Side-chain replacements in a minibinder against a mitochondrial translocase subunit

The target is a fungal mitochondrial import inner membrane translocase subunit.

Target sequence: MADKFDEATQKELNTFLETAQAQARLQSTISTLTSTCWDKCITGTPSTRFSRGEESCLANCVERFLDTSIYLVGRLEEQRNQAGASS

Starting binder sequence: MSNLSIEEKIDLLYEAEGLTEIIEIVQELTVEEANEIQKQLLADDSEEGKEMQMKIIFQIDFYLRLNQ

A model of the two together, with the target as the first chain:
Amino acid sequence: MADKFDEATQKELNTFLETAQAQARLQSTISTLTSTCWDKCITGTPSTRFSRGEESCLANCVERFLDTSIYLVGRLEEQRNQAGASS
Amino acid sequence: MSNLSIEEKIDLLYEAEGLTEIIEIVQELTVEEANEIQKQLLADDSEEGKEMQMKIIFQIDFYLRLNQ
């Protein structure tokens, strides 16, 4: 993490992550991104191992999300983005 | 190796030089080890290495989904 957010935002993020709700929201965000990449890359039923194509697709998808979302992952805006609780 | 501690396995994951090595390490975990490593990484509030941490977390999450 060479790219730092400002200190006030970072303090709020740390406090948020230490609560049970924050942990649940972080896990939900991770689950949403995992499902998105899975749906995009896994078109059949894989066996106990991913194929090379599946591995590459998943890695690329994760990297694109991290590149786009890094400034948002620790911010409250992610909770609204993955608010699939209404679905 | 089944004799490595959870901390030693986490160190290996952070030392990995790419996704292929991360996947190789993750695929050798038991489901219990994968859950414990993910739990510890999610509880880690350090800002250093966050991108690598997230990459590892996602690979473990894919592995757990594959093996559930």

Nothing here is measured; all structures and outcomes are computed predictions.

The first variant changes binder Thr20 to Tyr and Asp61 to Pro. Thr20, in helix 2, has no consistent target contact, while Asp61, in helix 4, hydrogen-bonds to target Thr34. The pair is predicted to leave the binder holding the target less tightly than the starting design does. No reliable bound arrangement emerges. Proline removes the hydrogen bond and may strain the helix in this sequence, but neither replacement is tested alone.

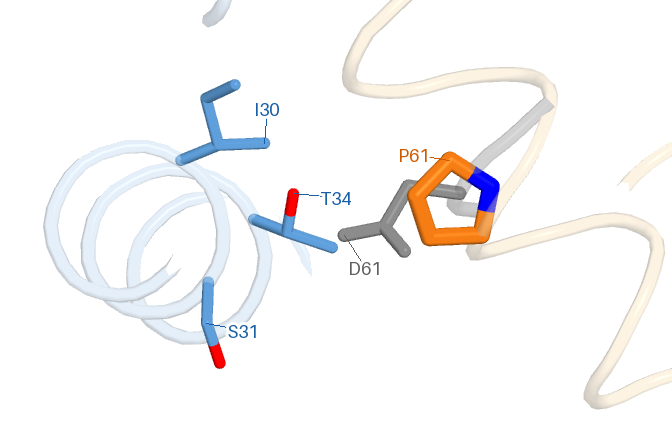
Binder Asp61 to Pro, overlaid on the earlier pose near target Ile30, Ser31 and Thr34, with the old side chain gray, the new one orange and target residues blue. These views use one predicted model apiece and draw its polar contacts as dashes; the text counts only contacts that most of the models share.

The next variant changes Lys55 to Trp and Phe62 to Met in binder helix 4. Lys55 rests on target Leu66, and Phe62 sits among target Thr34, Cys37, Phe50, Leu58 and Val62. Predicted engagement with the target fades sharply. The new contacts are uncertain, but a flexible methionine plausibly fills this largely nonpolar pocket less well than an aromatic ring.

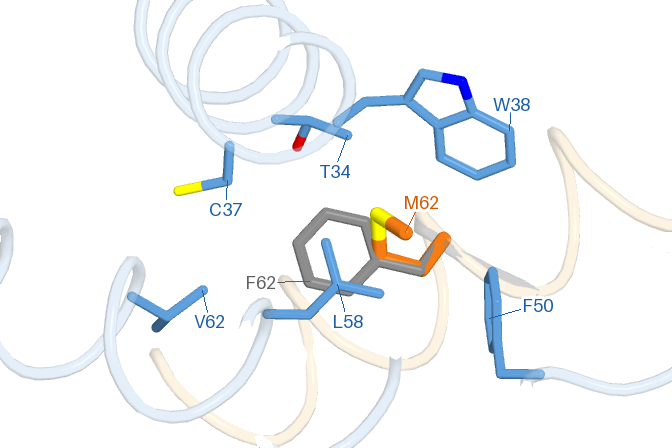
Binder Phe62 to Met, overlaid on the earlier pose among target Thr34, Cys37, Phe50, Leu58 and Val62.

Binder Lys55 to Arg is then paired with Phe58 to Asp. Both original residues touch target Leu66, and Phe58 also meets target Ile30, Leu33 and Val62. The computed effect is that binding gets much weaker. The binder cannot be placed with confidence. Since arginine keeps the charge of lysine, the likelier cause is the aspartate, which would have to shed water against a hydrophobic surface.

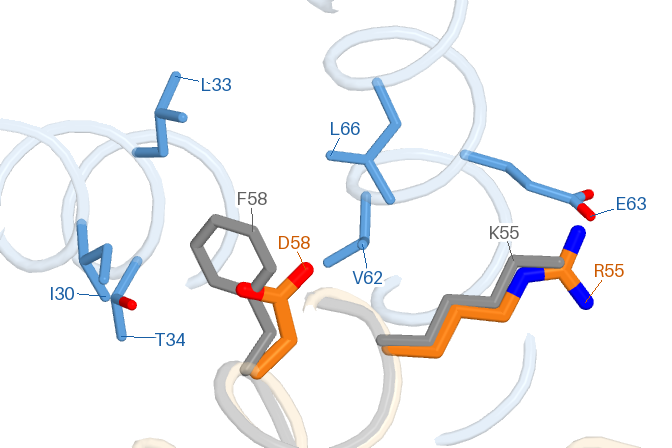
Binder Phe58 to Asp and Lys55 to Arg, overlaid on the earlier pose near target Ile30, Leu33, Val62 and Leu66.

Another variant changes binder Leu42 to Tyr and Lys55 to Tyr. Leu42, in helix 3, lies against target Leu26 and Gln27, and Lys55 against target Leu66. This variant is expected to show far weaker binding than the running best, which is still the starting design. No dependable structure is available to explain the loss, although either ring might crowd the interface.

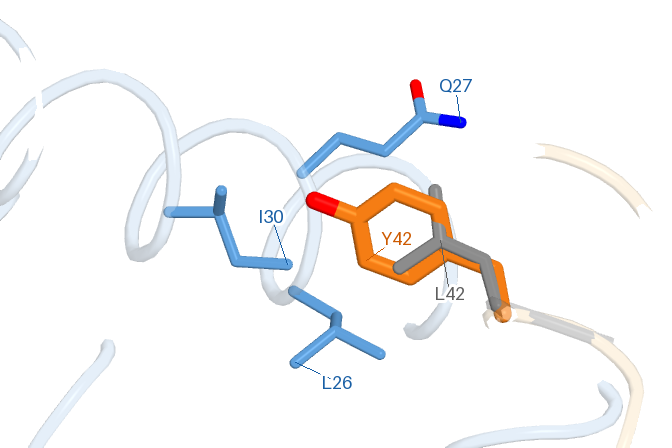
Binder Leu42 to Tyr, overlaid on the earlier pose beside target Leu26, Gln27 and Ile30.

Binder Thr20 to Tyr returns, now with Gln59 to Met in helix 4. Neither original residue has a steady partner on the target. Against the running best, the variant wins on predicted affinity, and both replacements are carried forward. Tyr20 hydrogen-bonds to target Glu55, and Met59 meets target Val62. Binder Ile23 also gains target Phe50, while binder Gln27 reaches target Arg49 and hydrogen-bonds to the Phe50 backbone. The gain probably reflects a broader interface, with two idle positions recruited and helix 2 more fully engaged.

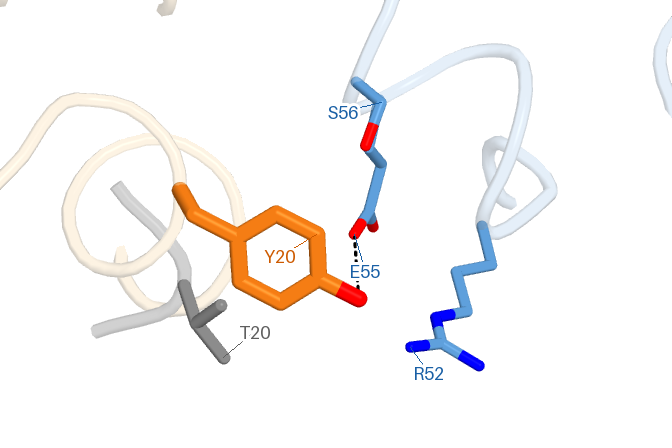
Binder Thr20 to Tyr beside target Arg52, Glu55 and Ser56.

In binder helix 2, Leu19 to Lys is combined with Gln27 to Met. Leu19 touches target Ala59, Val62 and Glu63, and Gln27 hydrogen-bonds to target Glu55 and the Phe50 backbone. With these installed, the design is predicted to be a far inferior binder. Its placement is unresolved. Methionine cannot reproduce the amide's hydrogen bonds, and lysine brings charge to a partly nonpolar patch, so both may contribute.

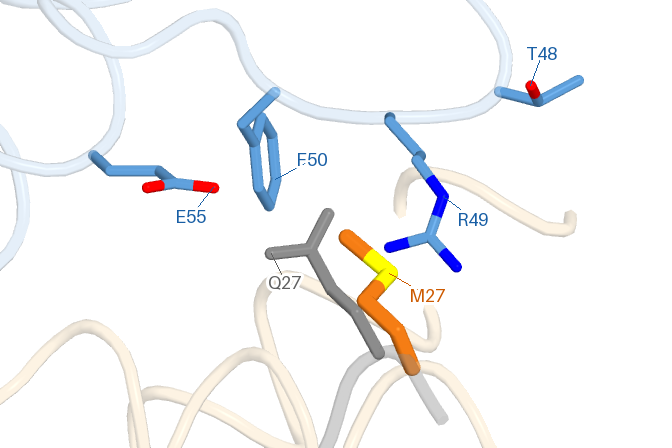
Binder Gln27 to Met near target Thr48, Arg49, Phe50 and Glu55.

In binder helix 4, the next replacements are Gln53 to Lys and Asp61 to Gln. Gln53 makes no lasting contact, and Asp61 hydrogen-bonds to target Thr34. The pair is modelled as binding the target more tightly and joins the running best. Lys53 stays clear of the target, while Gln61 gives up the hydrogen bond and lies against target Ile30 and Thr34. Binder Glu51 loses target Ile70. A neutral side chain may suit the surroundings of Ile30 better than a carboxylate, though a contribution from Lys53 cannot be excluded.

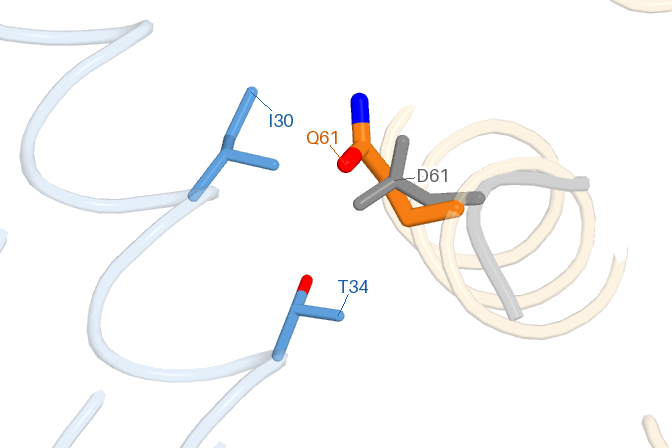
Binder Asp61 to Gln beside target Ile30 and Thr34.

Binder Tyr20 to Met and Glu24 to Ile follow. In the running best, Tyr20 hydrogen-bonds to target Ser56 and touches Ala59, while Glu24 forms a salt bridge with target Arg49 but sits near the like-charged target Glu55. Predicted engagement remains about steady, and the variant is not adopted. Met20 covers target Glu55, Ser56 and Ala59, and Ile24 only grazes Glu55. Packing and relief of repulsion may offset the lost polar bonds.

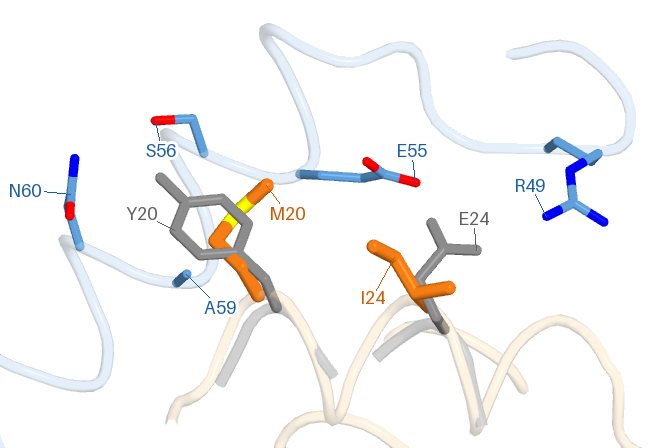
Binder Tyr20 to Met and Glu24 to Ile near target Arg49, Glu55, Ser56 and Ala59.

The next variant changes binder Ile23 to Tyr and Leu66 to Glu. Ile23 touches target Phe50 and Glu55. Leu66, at the end of helix 4, nestles between target Trp38 and loop residues Pro46, Thr48, Arg49 and Phe50. The expected effect is much weaker binding. No trustworthy complex results. Burying a carboxylate between aromatic side chains is probably costly, and tyrosine may be too large for position 23.

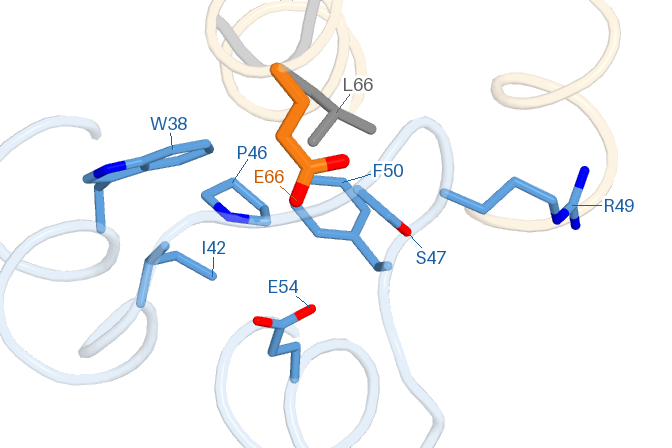
Binder Leu66 to Glu, overlaid on the earlier pose near target Trp38, Pro46, Arg49 and Phe50.

The same binder positions, which both touch target Phe50, next receive Ile23 to Lys and Leu66 to Arg. The variant is predicted to show far weaker binding than the running best. Lys23 forms a salt bridge with target Glu55 but leaves Phe50. Arg66 hydrogen-bonds to the backbone of target Thr48 but leaves Trp38 and Pro46, and binder Gln27 loses its bond to the target backbone. The new polar contacts apparently cannot repay the lost hydrophobic packing.

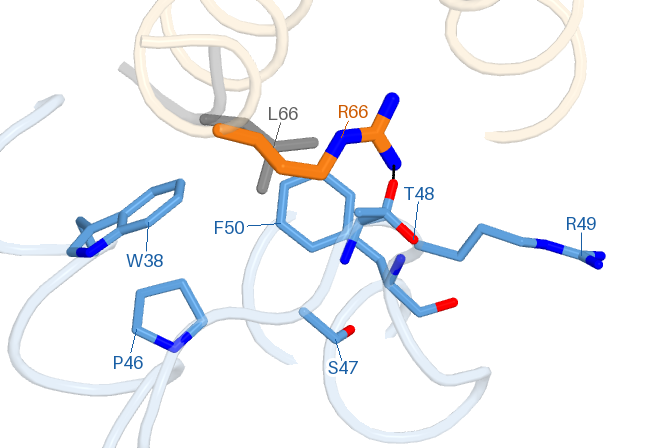
Binder Leu66 to Arg beside target Trp38 and the loop from Pro46 to Phe50.

Binder Leu19 to Lys is next combined with Phe62 to Leu. Leu19 lies on target Ala59, Val62 and Glu63, and Phe62 fills the pocket that includes target Cys37 and Val62. Against the running best, the variant loses heavily on computed affinity. Lys19 gains a salt bridge with target Glu63 but loses Val62, while Leu62 meets target Trp38 and no longer reaches Cys37 or Val62. As with methionine, an incompletely filled pocket is a plausible cause.

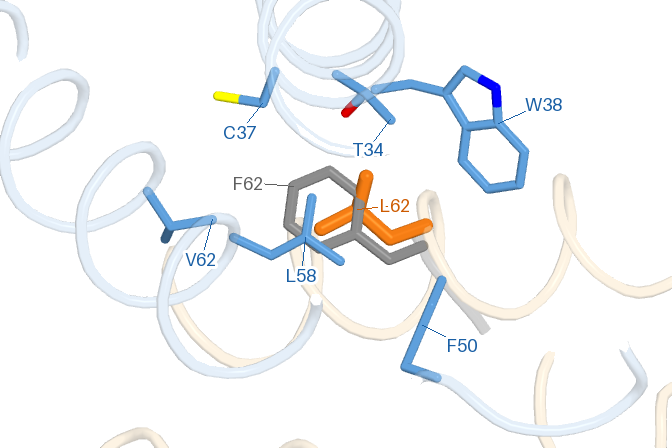
Binder Phe62 to Leu among target Cys37, Trp38, Phe50, Leu58 and Val62.

Another variant changes binder Leu19 to Trp and Leu42 to Thr. Leu19 occupies the same patch around target Ala59, while Leu42 now only brushes target Gln23, Gln27 and Ile30. The pair is predicted to leave the binder less tightly bound. Trp19 keeps the leucine's partners and adds a hydrogen bond to target Glu63, and Thr42 scarcely reaches target Leu26. However, binder Ile23 loses target Phe50 and binder Gln27 loses target Arg49, suggesting that the bulky indole shifts helix 2.

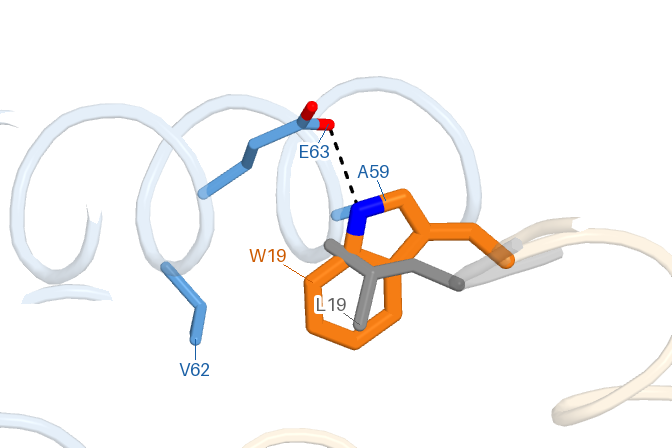
Binder Leu19 to Trp beside target Ala59, Val62 and Glu63.

Binder Gln27 to Lys and Glu28 to Arg alter the part of helix 2 facing the target loop. Gln27 hydrogen-bonds to target Glu55 and the Phe50 backbone, and Glu28 forms a salt bridge with target Arg49. Modelled engagement with the target fades. Lys27 loses the hydrogen bonds and sits near target Arg49, Arg28 finds no stable partner, and binder Ile23 loses target Phe50. Positive charge seems poorly suited to the neighbourhood of this target arginine.

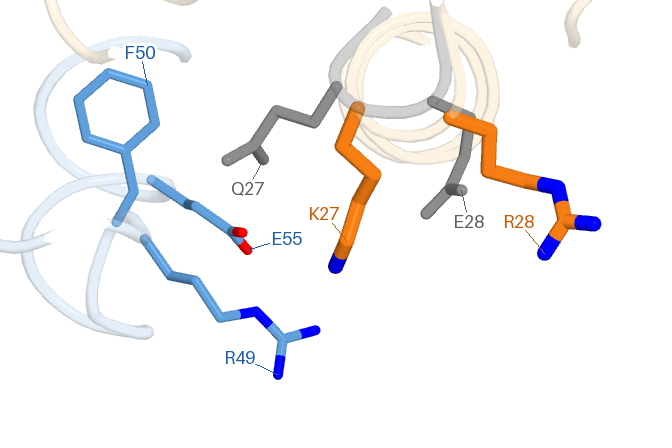
Binder Gln27 to Lys and Glu28 to Arg near target Arg49, Phe50 and Glu55.

Binder Phe62 to Tyr is then paired with Leu66 to Phe. The original residues occupy adjacent sites around target Phe50, the first toward target Cys37 and the second toward target Trp38. The predicted effect is that binding gets much weaker. The bound geometry is uncertain. Both replacements add bulk, and tyrosine adds a hydroxyl, so one or both sites may have little room to spare.

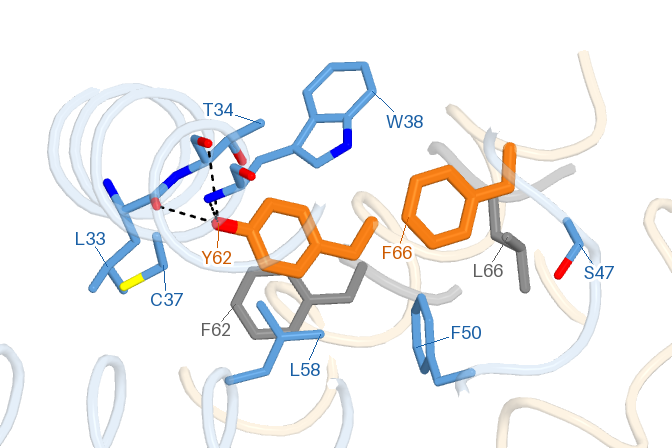
Binder Phe62 to Tyr and Leu66 to Phe near target Thr34, Cys37, Trp38 and Phe50.

The next variant changes binder Phe58 to Tyr and Gln61 to Pro. Phe58 currently touches target Ile30, Leu33 and Val62, and Gln61 touches target Ile30 and Thr34. The variant is expected to bind more strongly than the running best, and both replacements are kept. Tyr58 leaves target Val62 and spans Leu26, Thr29, Ile30, Leu33, Phe65 and Leu66, while Pro61 retains the glutamine's partners. Binder Tyr20 regains its bond to target Glu55 and binder Met59 reaches target Leu58, although binder Met54 loses target Ile30 and binder Arg65 its bond to target Ser35. The tyrosine's wider reach may explain the gain, but it is not isolated. Tyr20 and Pro61, unfavorable together in the first variant, now coexist, so their effect appears to depend on the surrounding sequence.

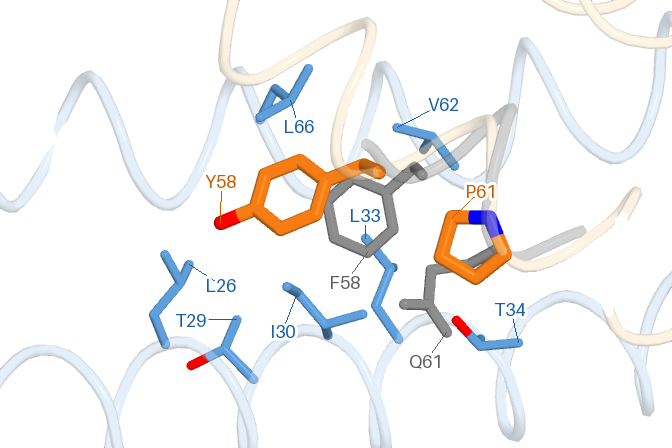
Binder Phe58 to Tyr and Gln61 to Pro near target Leu26, Thr29, Ile30, Leu33, Thr34 and Leu66.

Binder Arg65 to Lys is combined with Leu66 to Glu. Both original residues lean on target Trp38, and Leu66 also contacts the adjoining target loop. With these installed, the design is predicted to be a far inferior binder. No credible pose is found. The lysine is a conservative replacement, so charge at binder position 66 is again the likelier cause.

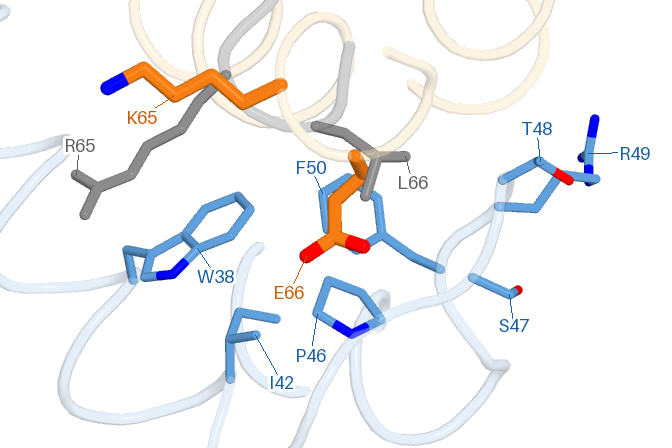
Binder Leu66 to Glu and Arg65 to Lys, overlaid on the earlier pose near target Trp38, Pro46 and Phe50.

The best design overall carries Thr20 to Tyr, Gln53 to Lys, Phe58 to Tyr, Gln59 to Met and Asp61 to Pro. It is predicted to bind far better than the starting design, with a confidently modelled interface.

Final binder sequence: MSNLSIEEKIDLLYEAEGLYEIIEIVQELTVEEANEIQKQLLADDSEEGKEMKMKIIYMIPFYLRLNQ

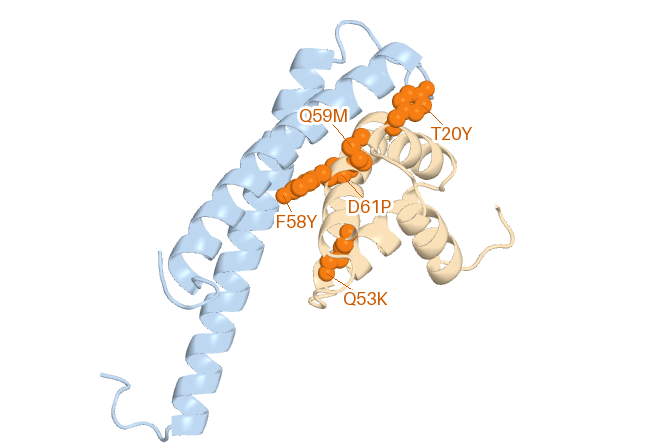
The whole final complex, with the target pale blue, the binder pale orange and side chains that differ from the start as orange spheres.

The predictions favor a hydrophobic, closely fitted face on binder helix 4. It has an aromatic ring at position 58 against target Ile30 and Leu33, phenylalanine at 62 in the pocket by target Cys37, and leucine at 66 between target Trp38 and the loop. Methionine at 59 and an uncharged residue at 61 accompany the gains. On helix 2, the predictions favor the medium-sized nonpolar Leu19 and Ile23, Gln27 for hydrogen bonds to target Glu55 and the Phe50 backbone, and Glu28 opposite target Arg49. Binder positions 20 and 24 appear more tolerant.

The predictions disfavor charge at binder positions 19, 23, 58 and 66, positive charge at 27 and 28, smaller or more polar substitutes for Phe62, and possibly large rings at 19, 42, 55 and 66. Because every variant carries two replacements, these preferences are inferences. The recurring pattern is that a new salt bridge or hydrogen bond does not rescue predicted binding when hydrophobic packing around target Phe50, Trp38 or Cys37 is lost.